Researcher: The target is a Telluribacter response regulator, possibly just one domain: MIKNCLLIDDDIEDNFLFASALQEVAPSMVLDIEDSSVRALKRLQQDHQYCPELIFLDLNMPVLDGKECLVELRKIERFKKVPIIIYSTSSYKKDIVETEQLGSSGYIIKPSGYKEIVAKLREALYSFSGTDTKNTMDAGSI

The starting binder is an antibody Fv, numbered sequentially along each chain: VH: DVQLQESGPSLVKPSQTLSLTCSVTGDSVSKRIWSWIRKFPGNRLEYMGFVSYDGSAYYNPSLKSRISITRDTSKNQYYLDLNSVTTEDTATYYCANNALGYWGQGTLVTVSA VL: DIVLTQSPATLSVTPGNSVSLSCRASQSTSNFLHWYQQKSHESPRLLIKYISTLESGIPSRFSGSGSGTDFTLSINSVETEDFGMYFCQQIMPLPLTFGGGTKLEIK

Where does it sit?

Modeller: Mainly on the target helix spanning I12 to E24, the strand from V30 to E34, and the stretch from S112 to K115. Heavy-chain R32 forms a salt bridge with target E13, and hydrophobic residues from both chains cover target F16. All structures and binding effects here are computed, not measured. Each design is compared with its parent, the best so far.

Researcher: What about heavy-chain Y53R with light-chain I91T, M92L and P93I?

Modeller: A large predicted loss. Heavy-chain R53 pairs with target E13 and D14 but gives up tyrosine's packing on L17. In CDR-L3, T91 loses target F16 and L92 loses L31. The salt bridges apparently cannot replace that hydrophobic contact.

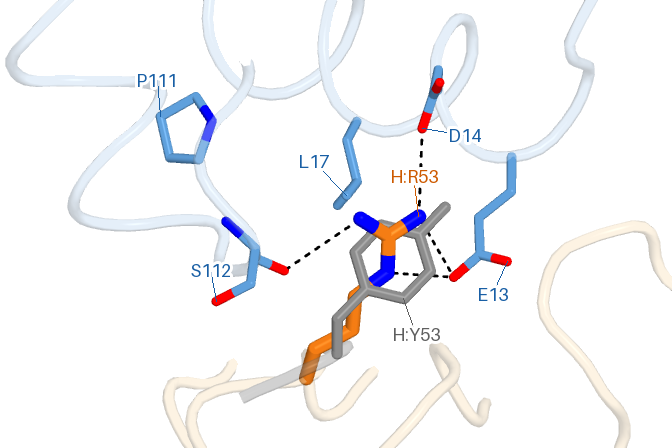
Heavy-chain Y53R near target E13, D14 and L17, with the old side chain gray, the new orange and the target blue. Here and below, any dashes link polar atoms that lie close in one sampled model; a bond that most other predictions lack is treated as absent in the text.

Researcher: And heavy-chain I33S, N97F and L100T?

Modeller: They are predicted to diminish binding sharply. All three original residues touched target E13, and I33 also covered F16 and L17. No reliable pose emerges, so the new contacts are unknown.

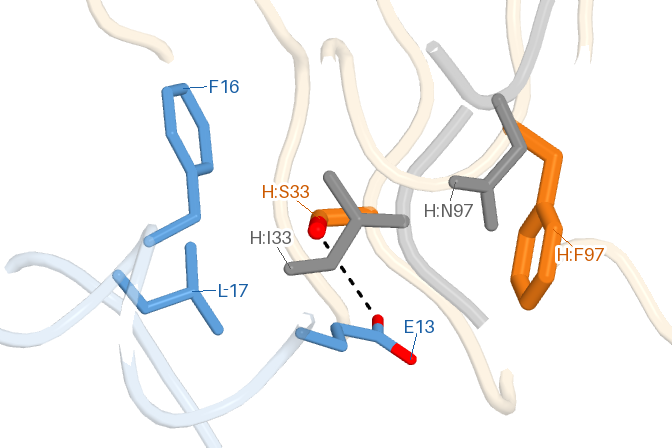
Heavy-chain I33S and N97F with target E13, F16 and L17.

Researcher: Heavy-chain F50L and Y53R, plus light-chain L94Q and L96F?

Modeller: That is predicted to be deleterious. Light-chain Q94 adds hydrogen bonds to target S20 and Q23, and F96 keeps F16. But heavy-chain L50 no longer reaches target Y114, and R53 again trades L17 for a salt bridge with D14. Lost packing may outweigh the polar additions.

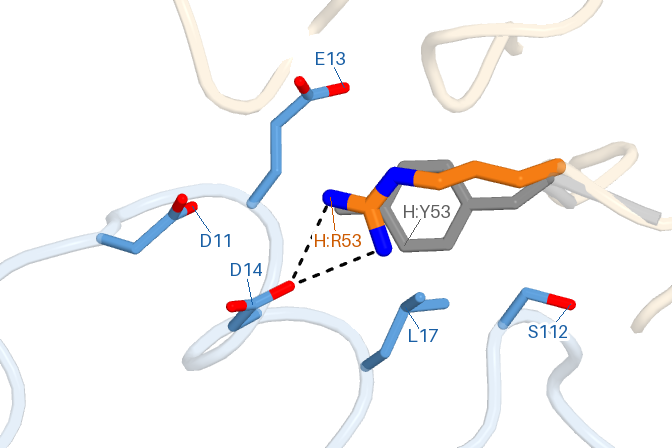
Heavy-chain Y53R beside target D14, L17 and S112.

Researcher: How do heavy-chain Y53P and light-chain F32Y fare?

Modeller: They give a predicted gain, making this the parent. In CDR-L1, Y32 keeps target A19 and I33, adds packing on N15 and F16, and hydrogen-bonds to the F16 backbone, as phenylalanine cannot. Heavy-chain P53 retains only target S112, so losing L17 there is tolerable. Either edit could be responsible.

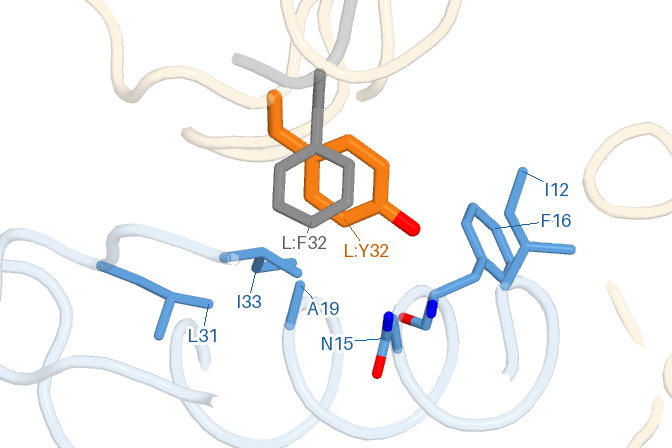
Light-chain F32Y among target N15, F16, A19 and I33.

Researcher: What of heavy-chain Y58R and A99S with light-chain I91H?

Modeller: Together they are predicted to boost binding, and all carry forward. In CDR-H2, R58 keeps target Y114 and adds a salt bridge to E24. Light-chain H91 still covers target F16 while hydrogen-bonding to S20 and, through its backbone, Q23. Heavy-chain S99 touches target I12 instead of F16. Adding polar bonds while preserving packing plausibly helps.

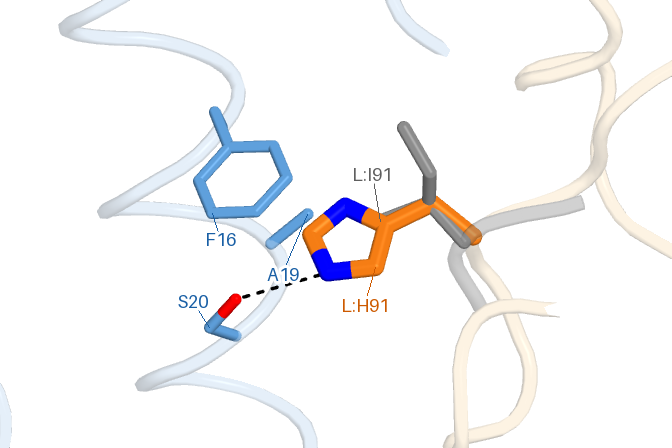
Light-chain I91H beside target F16, A19 and S20.

Researcher: Light-chain T29G, S30T and P93F?

Modeller: A predicted loss. G29 makes no lasting contact, T30 loses serine's faint touch on target L31, and F93 only grazes Q23. Neighbouring light-chain N31 releases target D32 and I33, suggesting a weaker hold on the strand.

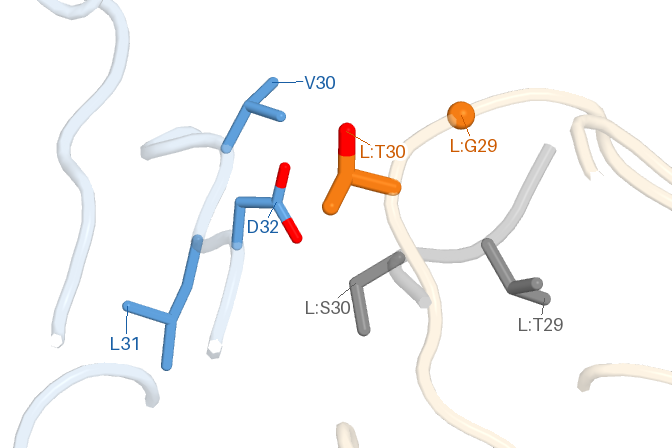
Light-chain S30T and T29G near target V30, L31 and D32.

Researcher: And heavy-chain G101A with light-chain S30T?

Modeller: Strongly deleterious, the predictions say. Neither new residue holds the target, yet the pose moves, separating heavy-chain R58 from target E24 and heavy-chain N97 from E13. The edited residues' own contacts don't explain this.

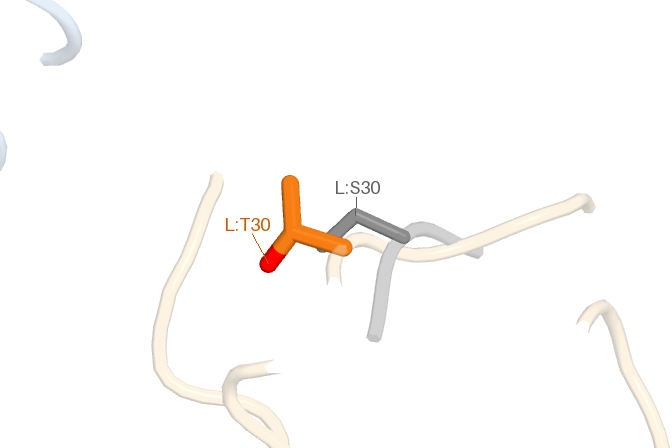
Light-chain S30T, with the old binder overlaid on the new pose and no target residue close enough to draw.

Researcher: What happens with light-chain T29G, T53S and P93F?

Modeller: Binding is predicted to diminish. In CDR-L2, S53 hydrogen-bonds to target D35 and R39, which threonine only brushed. F93 rests on target Q23, and G29 stays clear. However, light-chain K49 loses its salt bridge to target D35, and light-chain H91 its bond to S20, perhaps outweighing those additions.

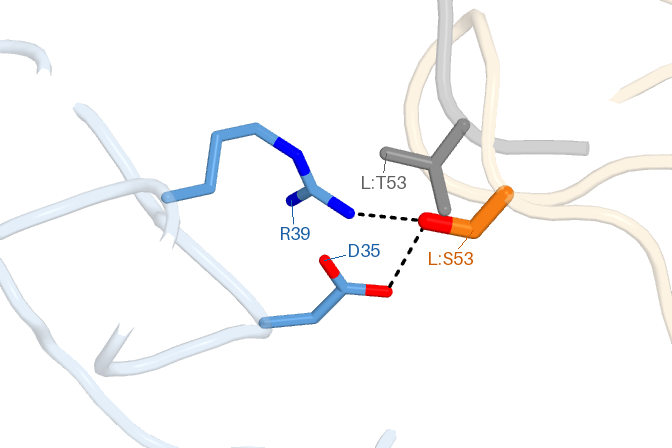
Light-chain T53S with target D35 and R39.

Researcher: Heavy-chain N97D, with light-chain Y32F and L94Y?

Modeller: The predicted loss is large. In CDR-H3, N97 hydrogen-bonded to target E13, whereas D97 puts a negative charge beside it, probably causing repulsion. Light-chain F32 keeps its packing but loses the bond to the target F16 backbone. Light-chain Y94 contacts target Q23 much as leucine did.

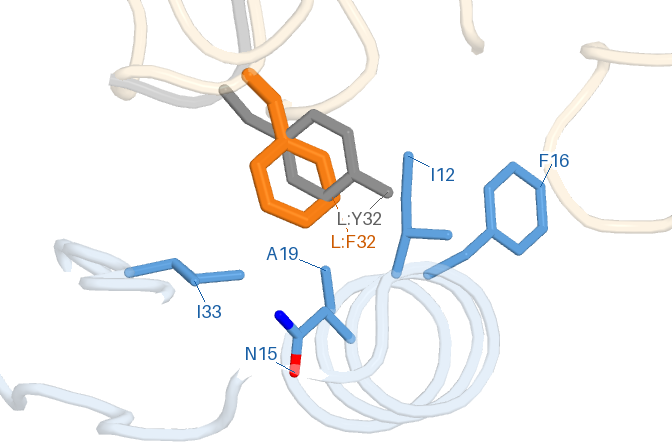
Light-chain Y32F near target N15, F16, A19 and I33.

Researcher: How about heavy-chain K31H and light-chain Y32L?

Modeller: That pair is predicted to be deleterious. Heavy-chain position 31 stays off the target. Light-chain L32 touches target L31 and I33 but abandons F16 and A19, suggesting that leucine cannot span helix and strand as tyrosine does.

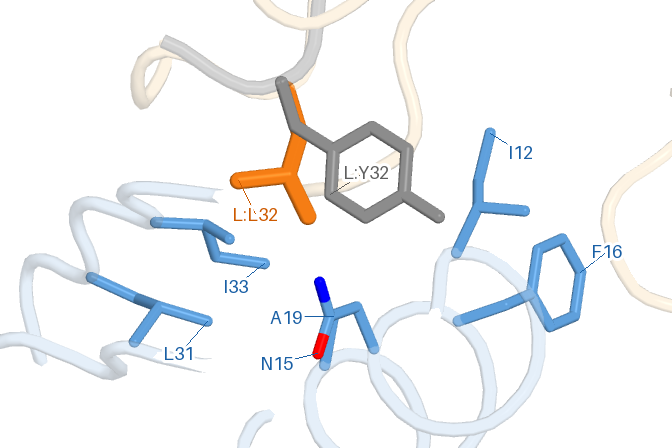
Light-chain Y32L among target F16, A19, L31 and I33.

Researcher: Heavy-chain K31Y and S52T, alongside light-chain S30V and M92L?

Modeller: These bring a steep predicted loss. Heavy-chain Y31 skims target E13 and T52 leans on Y114. Light-chain V30 loses target L31, while L92 exchanges Q23 and L31 for I33. The binder shifts, breaking the salt bridge from heavy-chain R32 to target E13, though no single edit can be blamed.

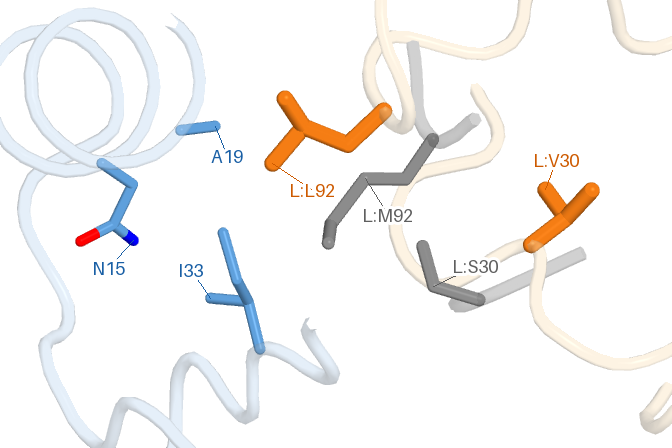
Light-chain M92L and S30V near target N15, A19 and I33, with the old binder overlaid on the new pose.

Researcher: And heavy-chain F50Y with light-chain Y50R?

Modeller: They are predicted to diminish binding greatly. Heavy-chain Y50 keeps target F16 and L17 but loses Y114. Light-chain R50 gives up target N15 and I33 and pairs with D35, but lies near positively charged R39, which may repel it. The pose changes, and heavy-chain R32, N97 and L100 all lose interactions with target E13.

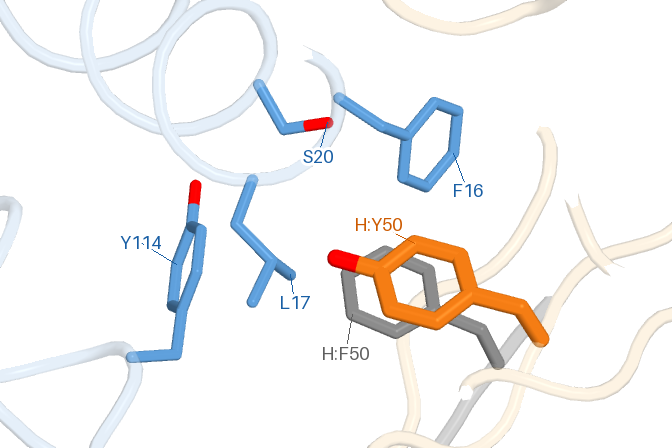
Heavy-chain F50Y beside target F16, L17 and Y114.

Researcher: What about heavy-chain R58F with light-chain T53S, H91T and M92L?

Modeller: A large predicted loss. Heavy-chain F58 contacts target S20 and Y114 but cannot form the E24 salt bridge. Light-chain T91 keeps target F16 without the bonds to S20 and Q23, L92 keeps only L31, and S53 makes no stable contact. Packing alone seems insufficient along this polar part of the helix.

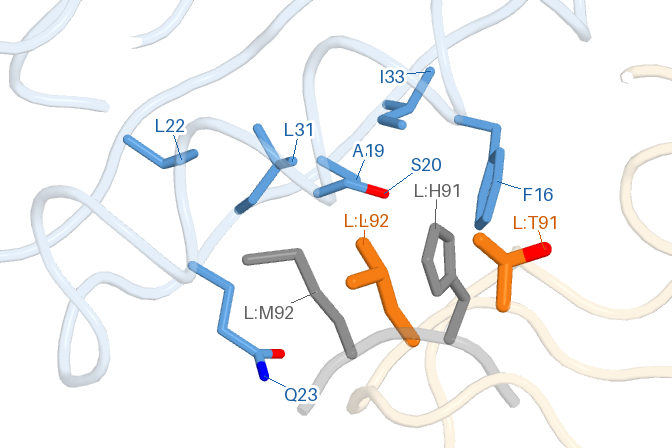
Light-chain M92L and H91T near target F16, S20, Q23 and L31.

Researcher: Light-chain T29G, T53S, M92S and P93F?

Modeller: This combination is predicted to be beneficial and is kept. S92 replaces methionine's packing on target A19, Q23 and L31 with a backbone hydrogen bond to Q23. S53 bonds to target D35 and R39, G29 grazes V30, and F93 grazes Q23 and P27. Light-chain S30 and N31 gain bonds to the target strand, although Y32 releases target F16.

Without M92S, the same edits gave a predicted loss, so serine makes the difference in this setting. Its small size may let the loops settle against the target.

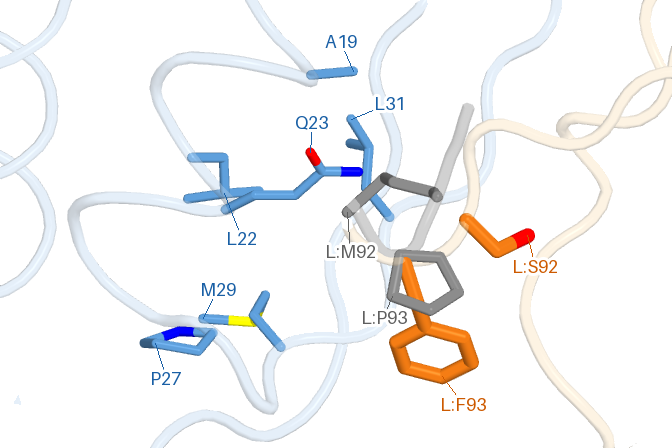
Light-chain M92S and P93F near target A19, Q23, P27 and L31.

Researcher: Which design is best overall?

Modeller: That last one, a large predicted gain over the start, with a confidently modelled interface. It carries heavy-chain Y53P, Y58R and A99S, and light-chain T29G, F32Y, T53S, I91H, M92S and P93F: VH: DVQLQESGPSLVKPSQTLSLTCSVTGDSVSKRIWSWIRKFPGNRLEYMGFVSPDGSARYNPSLKSRISITRDTSKNQYYLDLNSVTTEDTATYYCANNSLGYWGQGTLVTVSA VL: DIVLTQSPATLSVTPGNSVSLSCRASQSGSNYLHWYQQKSHESPRLLIKYISSLESGIPSRFSGSGSGTDFTLSINSVETEDFGMYFCQQHSFLPLTFGGGTKLEIK

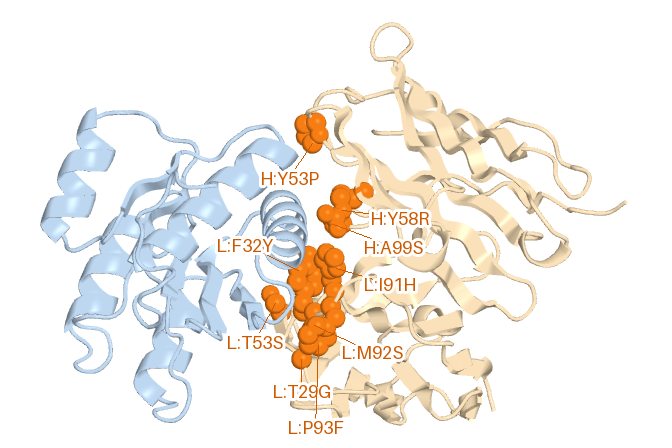
The final complex, target pale blue and binder pale orange, with changed side chains as orange spheres.

Researcher: So what does this target want?

Modeller: The predictions favor hydrophobic cover for target F16 and L17, from heavy-chain I33 and F50, with light-chain L96 also on F16. Around that, they favor matched polar partners: heavy-chain R32 and N97 for target E13, heavy-chain R58 for E24, and light-chain H91 for S20. Along the target strand and D35, they favor light-chain S30, N31 and K49, with tyrosines at 32 and 50. Light-chain S53 accompanies a small serine at 92.

They disfavor like charges beside target E13 or R39, arginine at heavy-chain 53, leucine at light-chain 32 or 92, and branched residues at light-chain 30. Since edits came in groups, most of these preferences remain inferences.